Editing an antibody against the sulfurtransferase GlpE

The starting design is an antibody Fv that sits across a largely helical face of the bacterial thiosulfate sulfurtransferase GlpE and reaches into the neighbouring loops. All structures and effects on binding described here are computed, and none has been measured.

Target sequence: MNNFKRISTTDANELILRQTNLIDIRDQNSFNTRHIDNAINLNDENIESFIKEADKKIPTIVYCYHGHSSQNAAQYLSSMGFTEVYSVDGGFEDWKKSVI

Starting design: VH: QVQLVQSGGEVKKPGASVKVSCKASGYRLSLLIISWVRQAPGQGLEWMGWINLEVGVANYEQKFQGRVTMTTDTSTGTAYMELRSLTSDDTAVYYCARYSLIVFSGSFNFIMDVWGQGTTVTVSS VL: DIQLTQSPDSLAVSLGERATINCKSSQSLLSSDSGKNDLAWYQQKPGQPPKLLIYWASTRASGVPDRFSGSGSGTDFTLTISSLQAEDVAVYYCQQNYGPSVTFGGGTKVDIK

This is the structural model for those sequences.
Amino acid sequence: MNNFKRISTTDANELILRQTNLIDIRDQNSFNTRHIDNAINLNDENIESFIKEADKKIPTIVYCYHGHSSQNAAQYLSSMGFTEVYSVDGGFEDWKKSVI
Amino acid sequence: QVQLVQSGGEVKKPGASVKVSCKASGYRLSLLIISWVRQAPGQGLEWMGWINLEVGVANYEQKFQGRVTMTTDTSTGTAYMELRSLTSDDTAVYYCARYSLIVFSGSFNFIMDVWGQGTTVTVSS
Amino acid sequence: DIQLTQSPDSLAVSLGERATINCKSSQSLLSSDSGKNDLAWYQQKPGQPPKLLIYWASTRASGVPDRFSGSGSGTDFTLTISSLQAEDVAVYYCQQNYGPSVTFGGGTKVDIK
Repeated sequence: MNNFKRISTTDANELILRQTNLIDIRDQNSFNTRHIDNAINLNDENIESFIKEADKKIPTIVYCYHGHSSQNAAQYLSSMGFTEVYSVDGGFEDWKKSVI
Repeated sequence: QVQLVQSGGEVKKPGASVKVSCKASGYRLSLLIISWVRQAPGQGLEWMGWINLEVGVANYEQKFQGRVTMTTDTSTGTAYMELRSLTSDDTAVYYCARYSLIVFSGSFNFIMDVWGQGTTVTVSS
Repeated sequence: DIQLTQSPDSLAVSLGERATINCKSSQSLLSSDSGKNDLAWYQQKPGQPPKLLIYWASTRASGVPDRFSGSGSGTDFTLTISSLQAEDVAVYYCQQNYGPSVTFGGGTKVDIK
């Protein structure tokens, strides 16, 4: 049905050890304050160039604040031909607790 | 602006298939997602799924899985919806609509902001 | 699936008077990430396709007159037409895309009294 999967922060920590597109859709101030290492802050200014230039065959992991908006973004990227897309349950607010 | 023009109405017998077309035109055809929605006589709107016009990736509502196939012809900018094994319950107006992403500060959402004129499909014996 | 229930099924309102249409969701449409509700309103005039009026529960789409407003949050939403015009005779639908499936309310028919 959907072309993306929901994953835990634990599973996300394992996936990012591989080559991935790691996508943070939070606002720029939140991103600049703290984000998961190597994340790209995706917004309306860069989304078209990201879709055009990204490697769509590697895993793409999307996170937001709490894990809801990232599902919509994951669905959108799946519709754009990204073949392995994940949304992180709990978002950055949960993920930050397990990173350090 | 994007315009969506659909194929003409069709009359079908039970057990047949119907294929409705939706041709997109306008300045910004890239990244276009087409949603399909139907409306039975005197009834409300029922979402069927969507397809990316350029890439051809589709997602179907569970009720229609196995009976619906959505395809594209990128050379003409046309989306197609084929519904198989028709019954009288499939009599409806079938709409295509642009399924547009709106992005605002940590929010991703979708709206159907441009609609085709509709295609009436009548299934009768 | 998220069910949307509209009320009333139909109403008749005098020209220039206020029309109020309700939509109730079987679960909250409020996103904790955005603080926005994933609810839209559509107008469908006789013989025409639907037209988007409102998204995020309260944001008017481009070109939609100020007399149309949306309100509510969570599970309870309202579309208000502050001063009904003749061209507002239509069926109005709420729609959610909070869940993986898009669903619509059953519609509310608005007529002139």

Numbering runs sequentially along each chain rather than following an antibody scheme. Binder residues are labelled heavy or light, and all others belong to the target.

The heavy chain covers the target's helix around Tyr76, Ser79 and Met80 and forms a salt bridge to Glu48. Its CDR3 sets heavy Phe108 among Ile25, Ile47, Asn72 and Ala73. On the other side, light Asp33 hydrogen-bonds to the target's backbone from Tyr65 through Ser69. Each mutant is made from, and compared with, the parent sequence, meaning the best design so far.

With heavy V55T, predicted affinity rises sharply. Valine in this CDR2 position only packs against Met80. Threonine, similar in shape, keeps that contact and adds a hydrogen bond to the backbone of Ser79, while heavy Asn59 gains one to Asn3. The hydroxyl probably supplies a polar partner at little cost in packing. This mutant becomes the parent sequence.

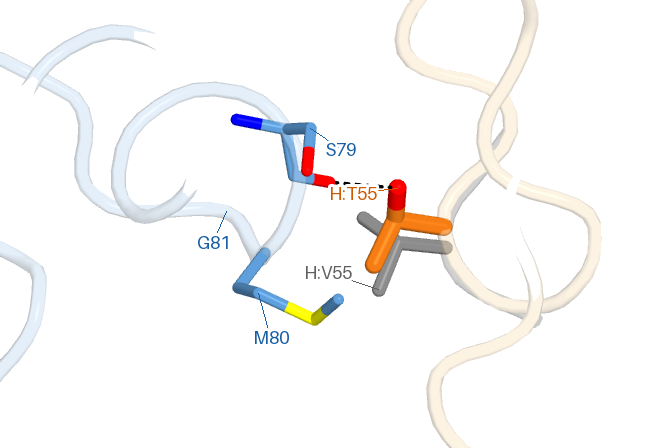
Heavy V55T beside Ser79, Met80 and Gly81, with the old side chain gray, the new one orange and target residues blue. Each close-up shows one of several predicted models, with close polar atoms joined by dashes; a bond that most other predictions lack is treated as absent in the text.

Light Y98D is predicted to impair binding. The tyrosine lies against His68 and hydrogen-bonds to it through its own backbone. Aspartate still makes a hydrogen bond but loses the packing, and heavy Phe110 slips off Asn72. A small charged group seems a poor substitute for the ring, and the tyrosine stays.

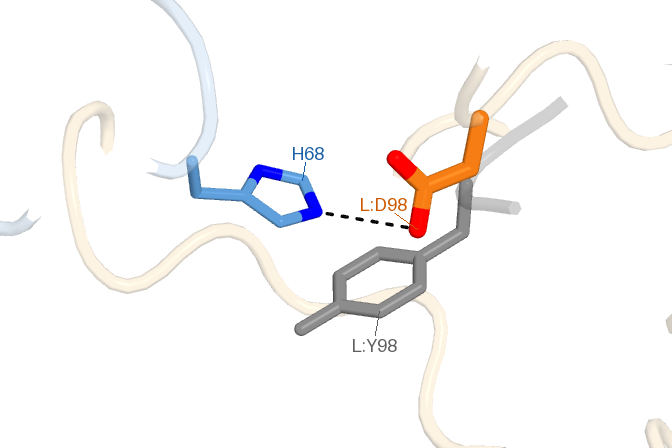
Light Y98D next to His68.

Combining heavy R28H, light S32H and light Y98S makes predicted affinity fall steeply. Heavy His28 loses the salt bridge to Glu48 and light Ser98 lets go of His68, while light His32 touches His66 as serine did. Hydrogen bonds from heavy Asn59 and light Ser31 also disappear. The blame cannot be divided among the edits, and none is kept.

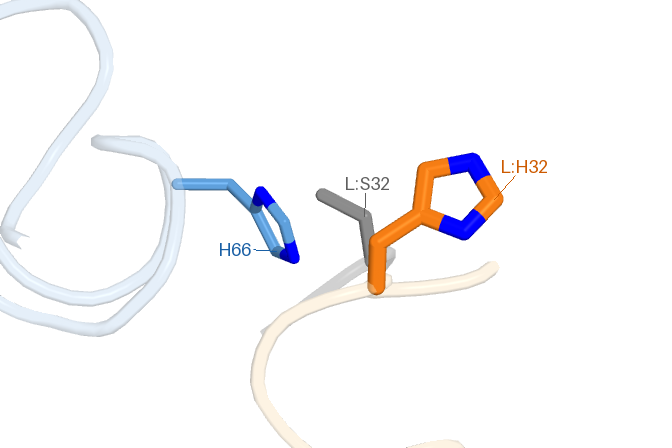
Light S32H next to His66.

Predicted affinity falls for the mutant carrying heavy L31Q, heavy S105T and light D33N. Heavy Gln31 keeps Met80 but leaves Glu48, and heavy Thr105 settles against Asp27. Light Asn33 bonds to the backbone of Ile25 and Tyr65, giving up the aspartate's bonds to His66, His68 and Ser69. A carboxylate suits a row of backbone NH groups better than an amide does, which may explain the loss. The parent sequence stands.

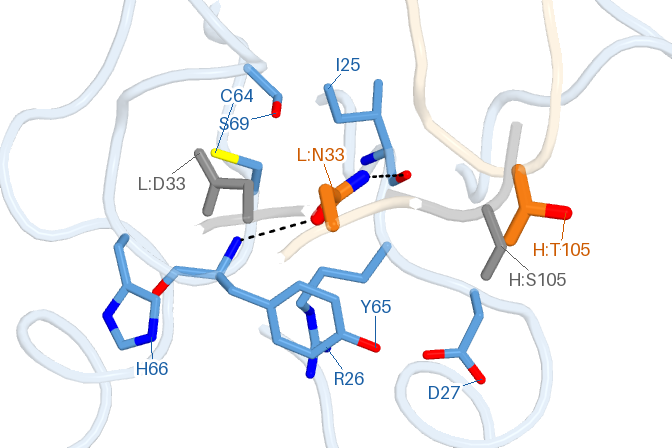
Light D33N and heavy S105T near Ile25, Asp27, Tyr65, His66 and Ser69.

Together, heavy S30E and heavy F108W are predicted to improve binding. Heavy position 30 makes no lasting contact with either side chain. The tryptophan keeps Ile25, Ile47, Ala73 and the backbone hydrogen bond to Asn72, and trades packing on Asn72 for Leu42. Heavy Gly106 loses its bond to Ser69. Fuller occupation of a hydrophobic pocket is a plausible cause of the gain, though the edits are not tested apart. Both enter the parent sequence.

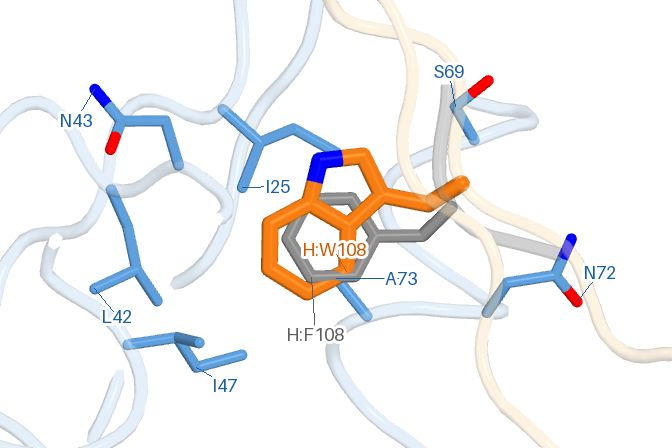
Heavy F108W among Ile25, Leu42, Ile47, Asn72 and Ala73.

Heavy G106T, heavy F110L and light D33I produce a large fall in predicted affinity. This mutant cannot be placed reliably on the target, so its contacts are unknown. In the parent sequence, heavy Gly106 grazes the target, heavy Phe110 rests on Asn72 and Tyr76, and light Asp33 holds the loop backbone with hydrogen bonds that an isoleucine side chain cannot make. All three edits are discarded.

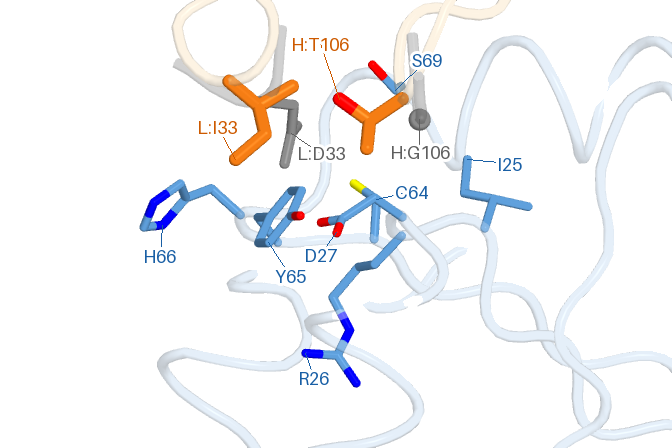
Light D33I and heavy G106T, with Ile25, Asp27, Tyr65, His66 and Ser69 drawn.

The pair heavy L101V and light Y98H is predicted to impair binding. Heavy Val101 still touches Tyr76. Light His98 still packs against His68, but both its backbone bond and that of the light Ser31 side chain to His68 are gone. A looser hold there may be responsible, as may the shorter valine. Neither edit is retained.

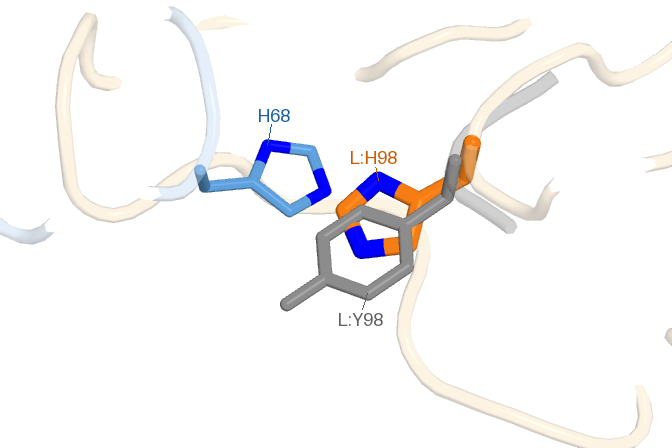
Light Y98H next to His68.

Heavy R28N leaves predicted affinity about the same. The salt bridge to Glu48 gives way to a glancing contact, which suggests that this charge pair contributes little, as is common when water competes for both partners. The parent sequence keeps its arginine.

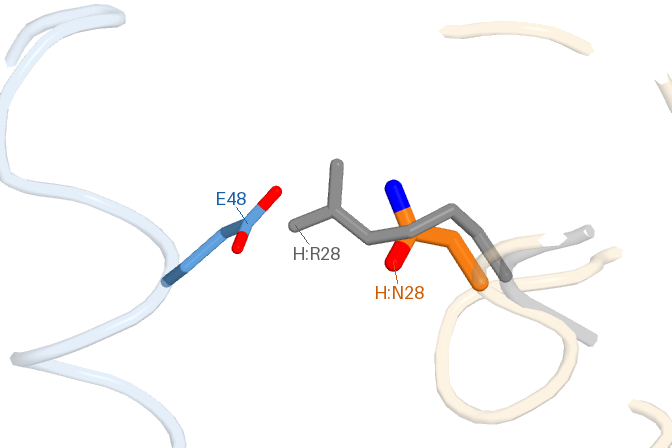
Heavy R28N next to Glu48.

For heavy L31S, predicted affinity is essentially unchanged. Serine gives up leucine's packing on Glu48, stays against Met80 and hydrogen-bonds to Tyr76. Heavy Arg28 loses its salt bridge and heavy Ile33 leaves Met80. The gain and losses may cancel, and the edit is not adopted.

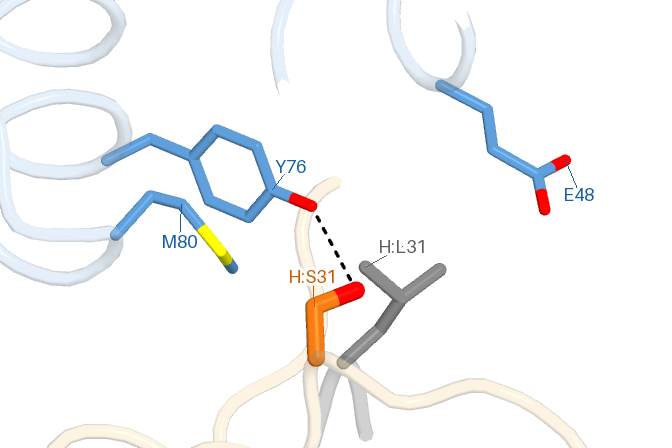
Heavy L31S among Glu48, Tyr76 and Met80.

When heavy L31H, heavy G106S and light S31N are made together, predicted affinity rises. Heavy His31 retains only Met80. Heavy Ser106 packs against Tyr65 and restores the backbone bond to Ser69. Light Asn31 packs on His68 and bonds to Ser69, whereas serine bonded to His68. Heavy Trp108 also reaches Ser69, and light Asp38 bonds to His68. This richer network seems to outweigh losing the Glu48 salt bridge and the backbone bond from light Tyr98, although no single edit can be credited. The mutant becomes the parent sequence.

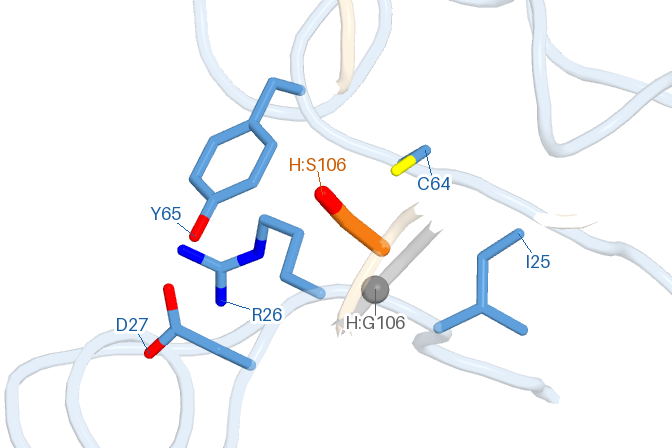
Heavy G106S near Ile25, Arg26, Asp27, Cys64 and Tyr65.

Heavy F110L, light N31T and light S32G are predicted to impair binding severely. Heavy Leu110 loses Asn72 and only brushes Tyr76, light Thr31 keeps His68 but loses the bond to Ser69, and light Gly32 scarcely meets His66. Each side chain is smaller than before, so contact probably thins in several places at once. The edits are dropped.

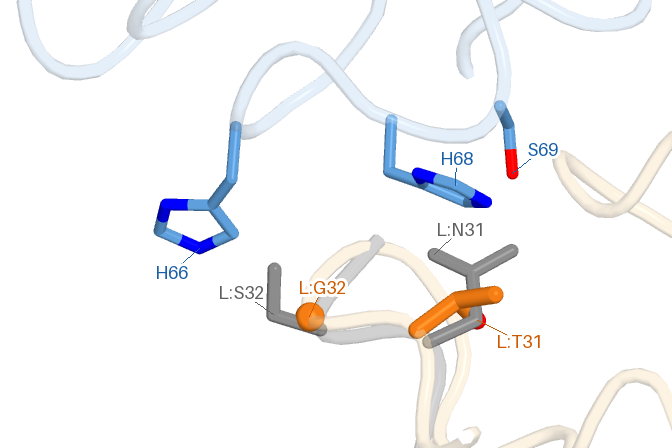
Light N31T and light S32G beside His66, His68 and Ser69.

Predicted affinity falls with heavy N52P and heavy S105T. Proline still touches Ser79 but cannot donate asparagine's hydrogen bond to its backbone, and nearby heavy Thr55 loses both its own bond and its contact with Met80. Heavy position 105 remains marginal, so disruption of CDR2 is the likelier cause. The parent sequence is unchanged.

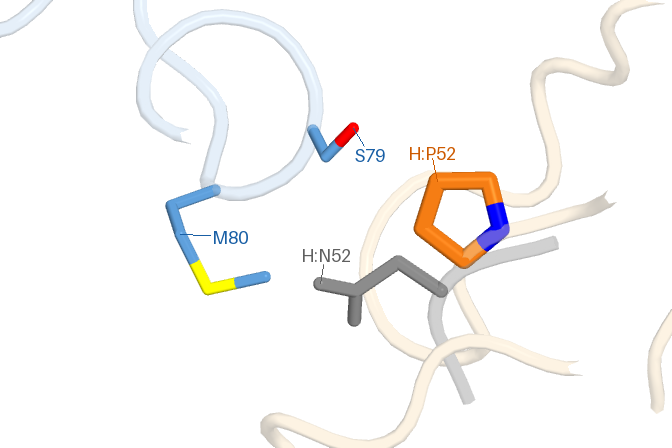
Heavy N52P beside Ser79 and Met80.

Heavy I33M makes little difference to predicted affinity. Methionine keeps isoleucine's contact with Tyr76 and exchanges Met80 for Ser79. The site appears to tolerate another hydrophobic shape, but isoleucine is kept.

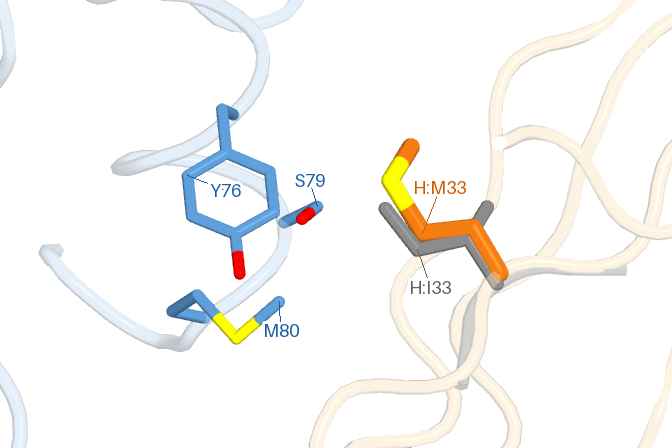
Heavy I33M among Tyr76, Ser79 and Met80.

With heavy I33K and light D38Y, predicted affinity falls a long way. Heavy Lys33 touches only Ser79, leaving Tyr76 and Met80, and light Tyr38 loses the aspartate's bond to His68. The heavy chain's bonds to Asn3 also vanish. A charge on a hydrophobic patch and a bulky ring in a polar network could each be costly, and neither is carried forward.

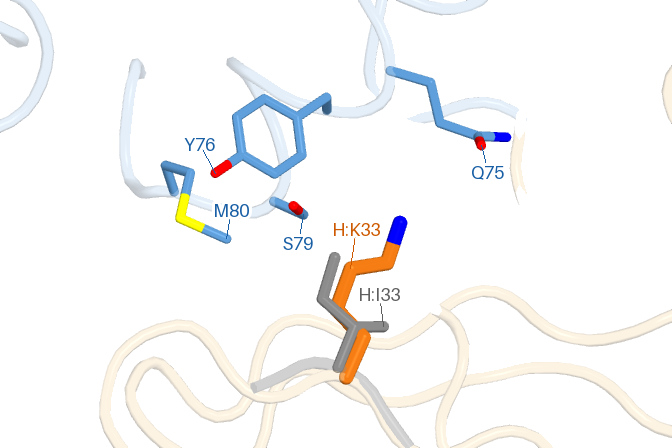
Heavy I33K near Gln75, Tyr76, Ser79 and Met80.

The combination of heavy T55V and heavy S106R is predicted to impair binding. Valine keeps Met80 but forfeits the bond to Ser79. Arginine gains a salt bridge to Asp27 and a hydrogen bond to Tyr65, while losing the backbone bond to Ser69. Since threonine alone was far better than valine earlier, the reversal may account for the fall, leaving arginine's own effect uncertain. Both edits are set aside.

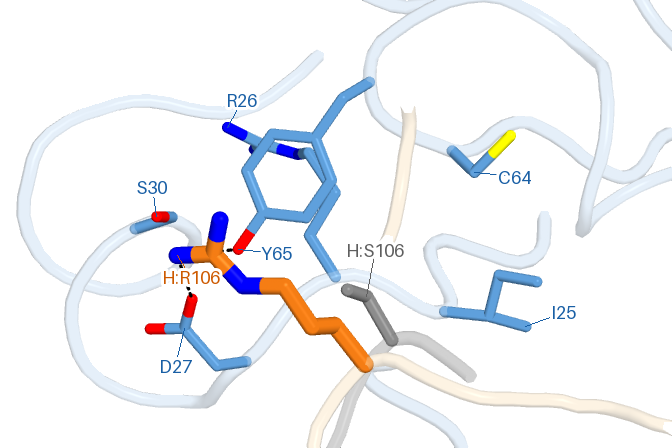
Heavy S106R near Arg26, Asp27 and Tyr65.

Heavy T55L with light D33R also makes predicted affinity fall. Leucine packs against Met80 without bonding to Ser79. Light Arg33 touches Tyr65 and forms a salt bridge to Glu93, but all of aspartate's bonds to the loop backbone are lost. The new charge pair apparently cannot cover these losses, and the parent sequence stands.

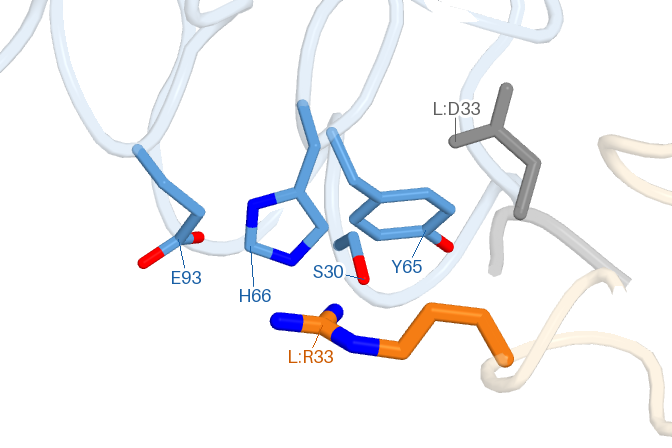
Light D33R near Tyr65, His66 and Glu93, with the old binder laid onto the new pose.

The best design overall carries heavy S30E, L31H, V55T, G106S and F108W, plus light S31N. Its interface is modelled with confidence, and its predicted affinity is far above that of the starting design.

Final design: VH: QVQLVQSGGEVKKPGASVKVSCKASGYRLEHLIISWVRQAPGQGLEWMGWINLETGVANYEQKFQGRVTMTTDTSTGTAYMELRSLTSDDTAVYYCARYSLIVFSSSWNFIMDVWGQGTTVTVSS VL: DIQLTQSPDSLAVSLGERATINCKSSQSLLNSDSGKNDLAWYQQKPGQPPKLLIYWASTRASGVPDRFSGSGSGTDFTLTISSLQAEDVAVYYCQQNYGPSVTFGGGTKVDIK

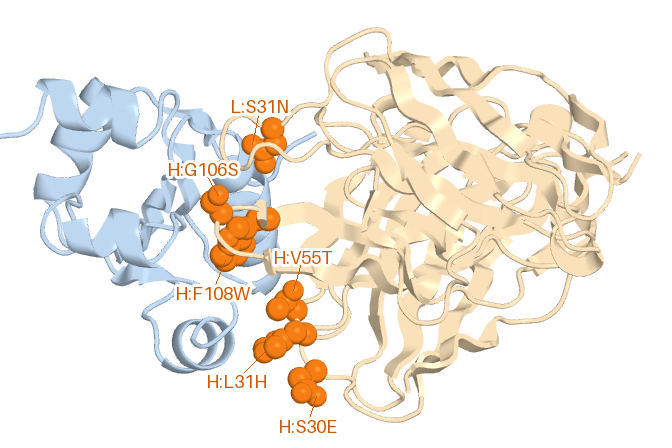
The final complex, with the target pale blue, the binder pale orange and side chains that differ from the start as orange spheres.

The predictions favor a binder that satisfies the target's backbone while covering its hydrophobic patches. The clearest preference is threonine at heavy 55, which joins heavy Asn52 in bonding to Ser79. Tyrosine at light 98 is favored over aspartate against His68. Evidence from combined edits points to aspartate at light 33 for the Tyr65 to Ser69 backbone, with heavy Ser106, light Asn31 and light Asp38 as polar partners around it. It also points to tryptophan at heavy 108 for the pocket by Ile25, Leu42 and Ile47, and to phenylalanine at heavy 110 and a hydrophobic residue at heavy 33 against Tyr76. Heavy 28 and 31 appear more forgiving. The predictions argue against shrinking the aromatic contacts, putting charge on the Tyr76 and Met80 patch, or trading backbone hydrogen bonds for outlying salt bridges.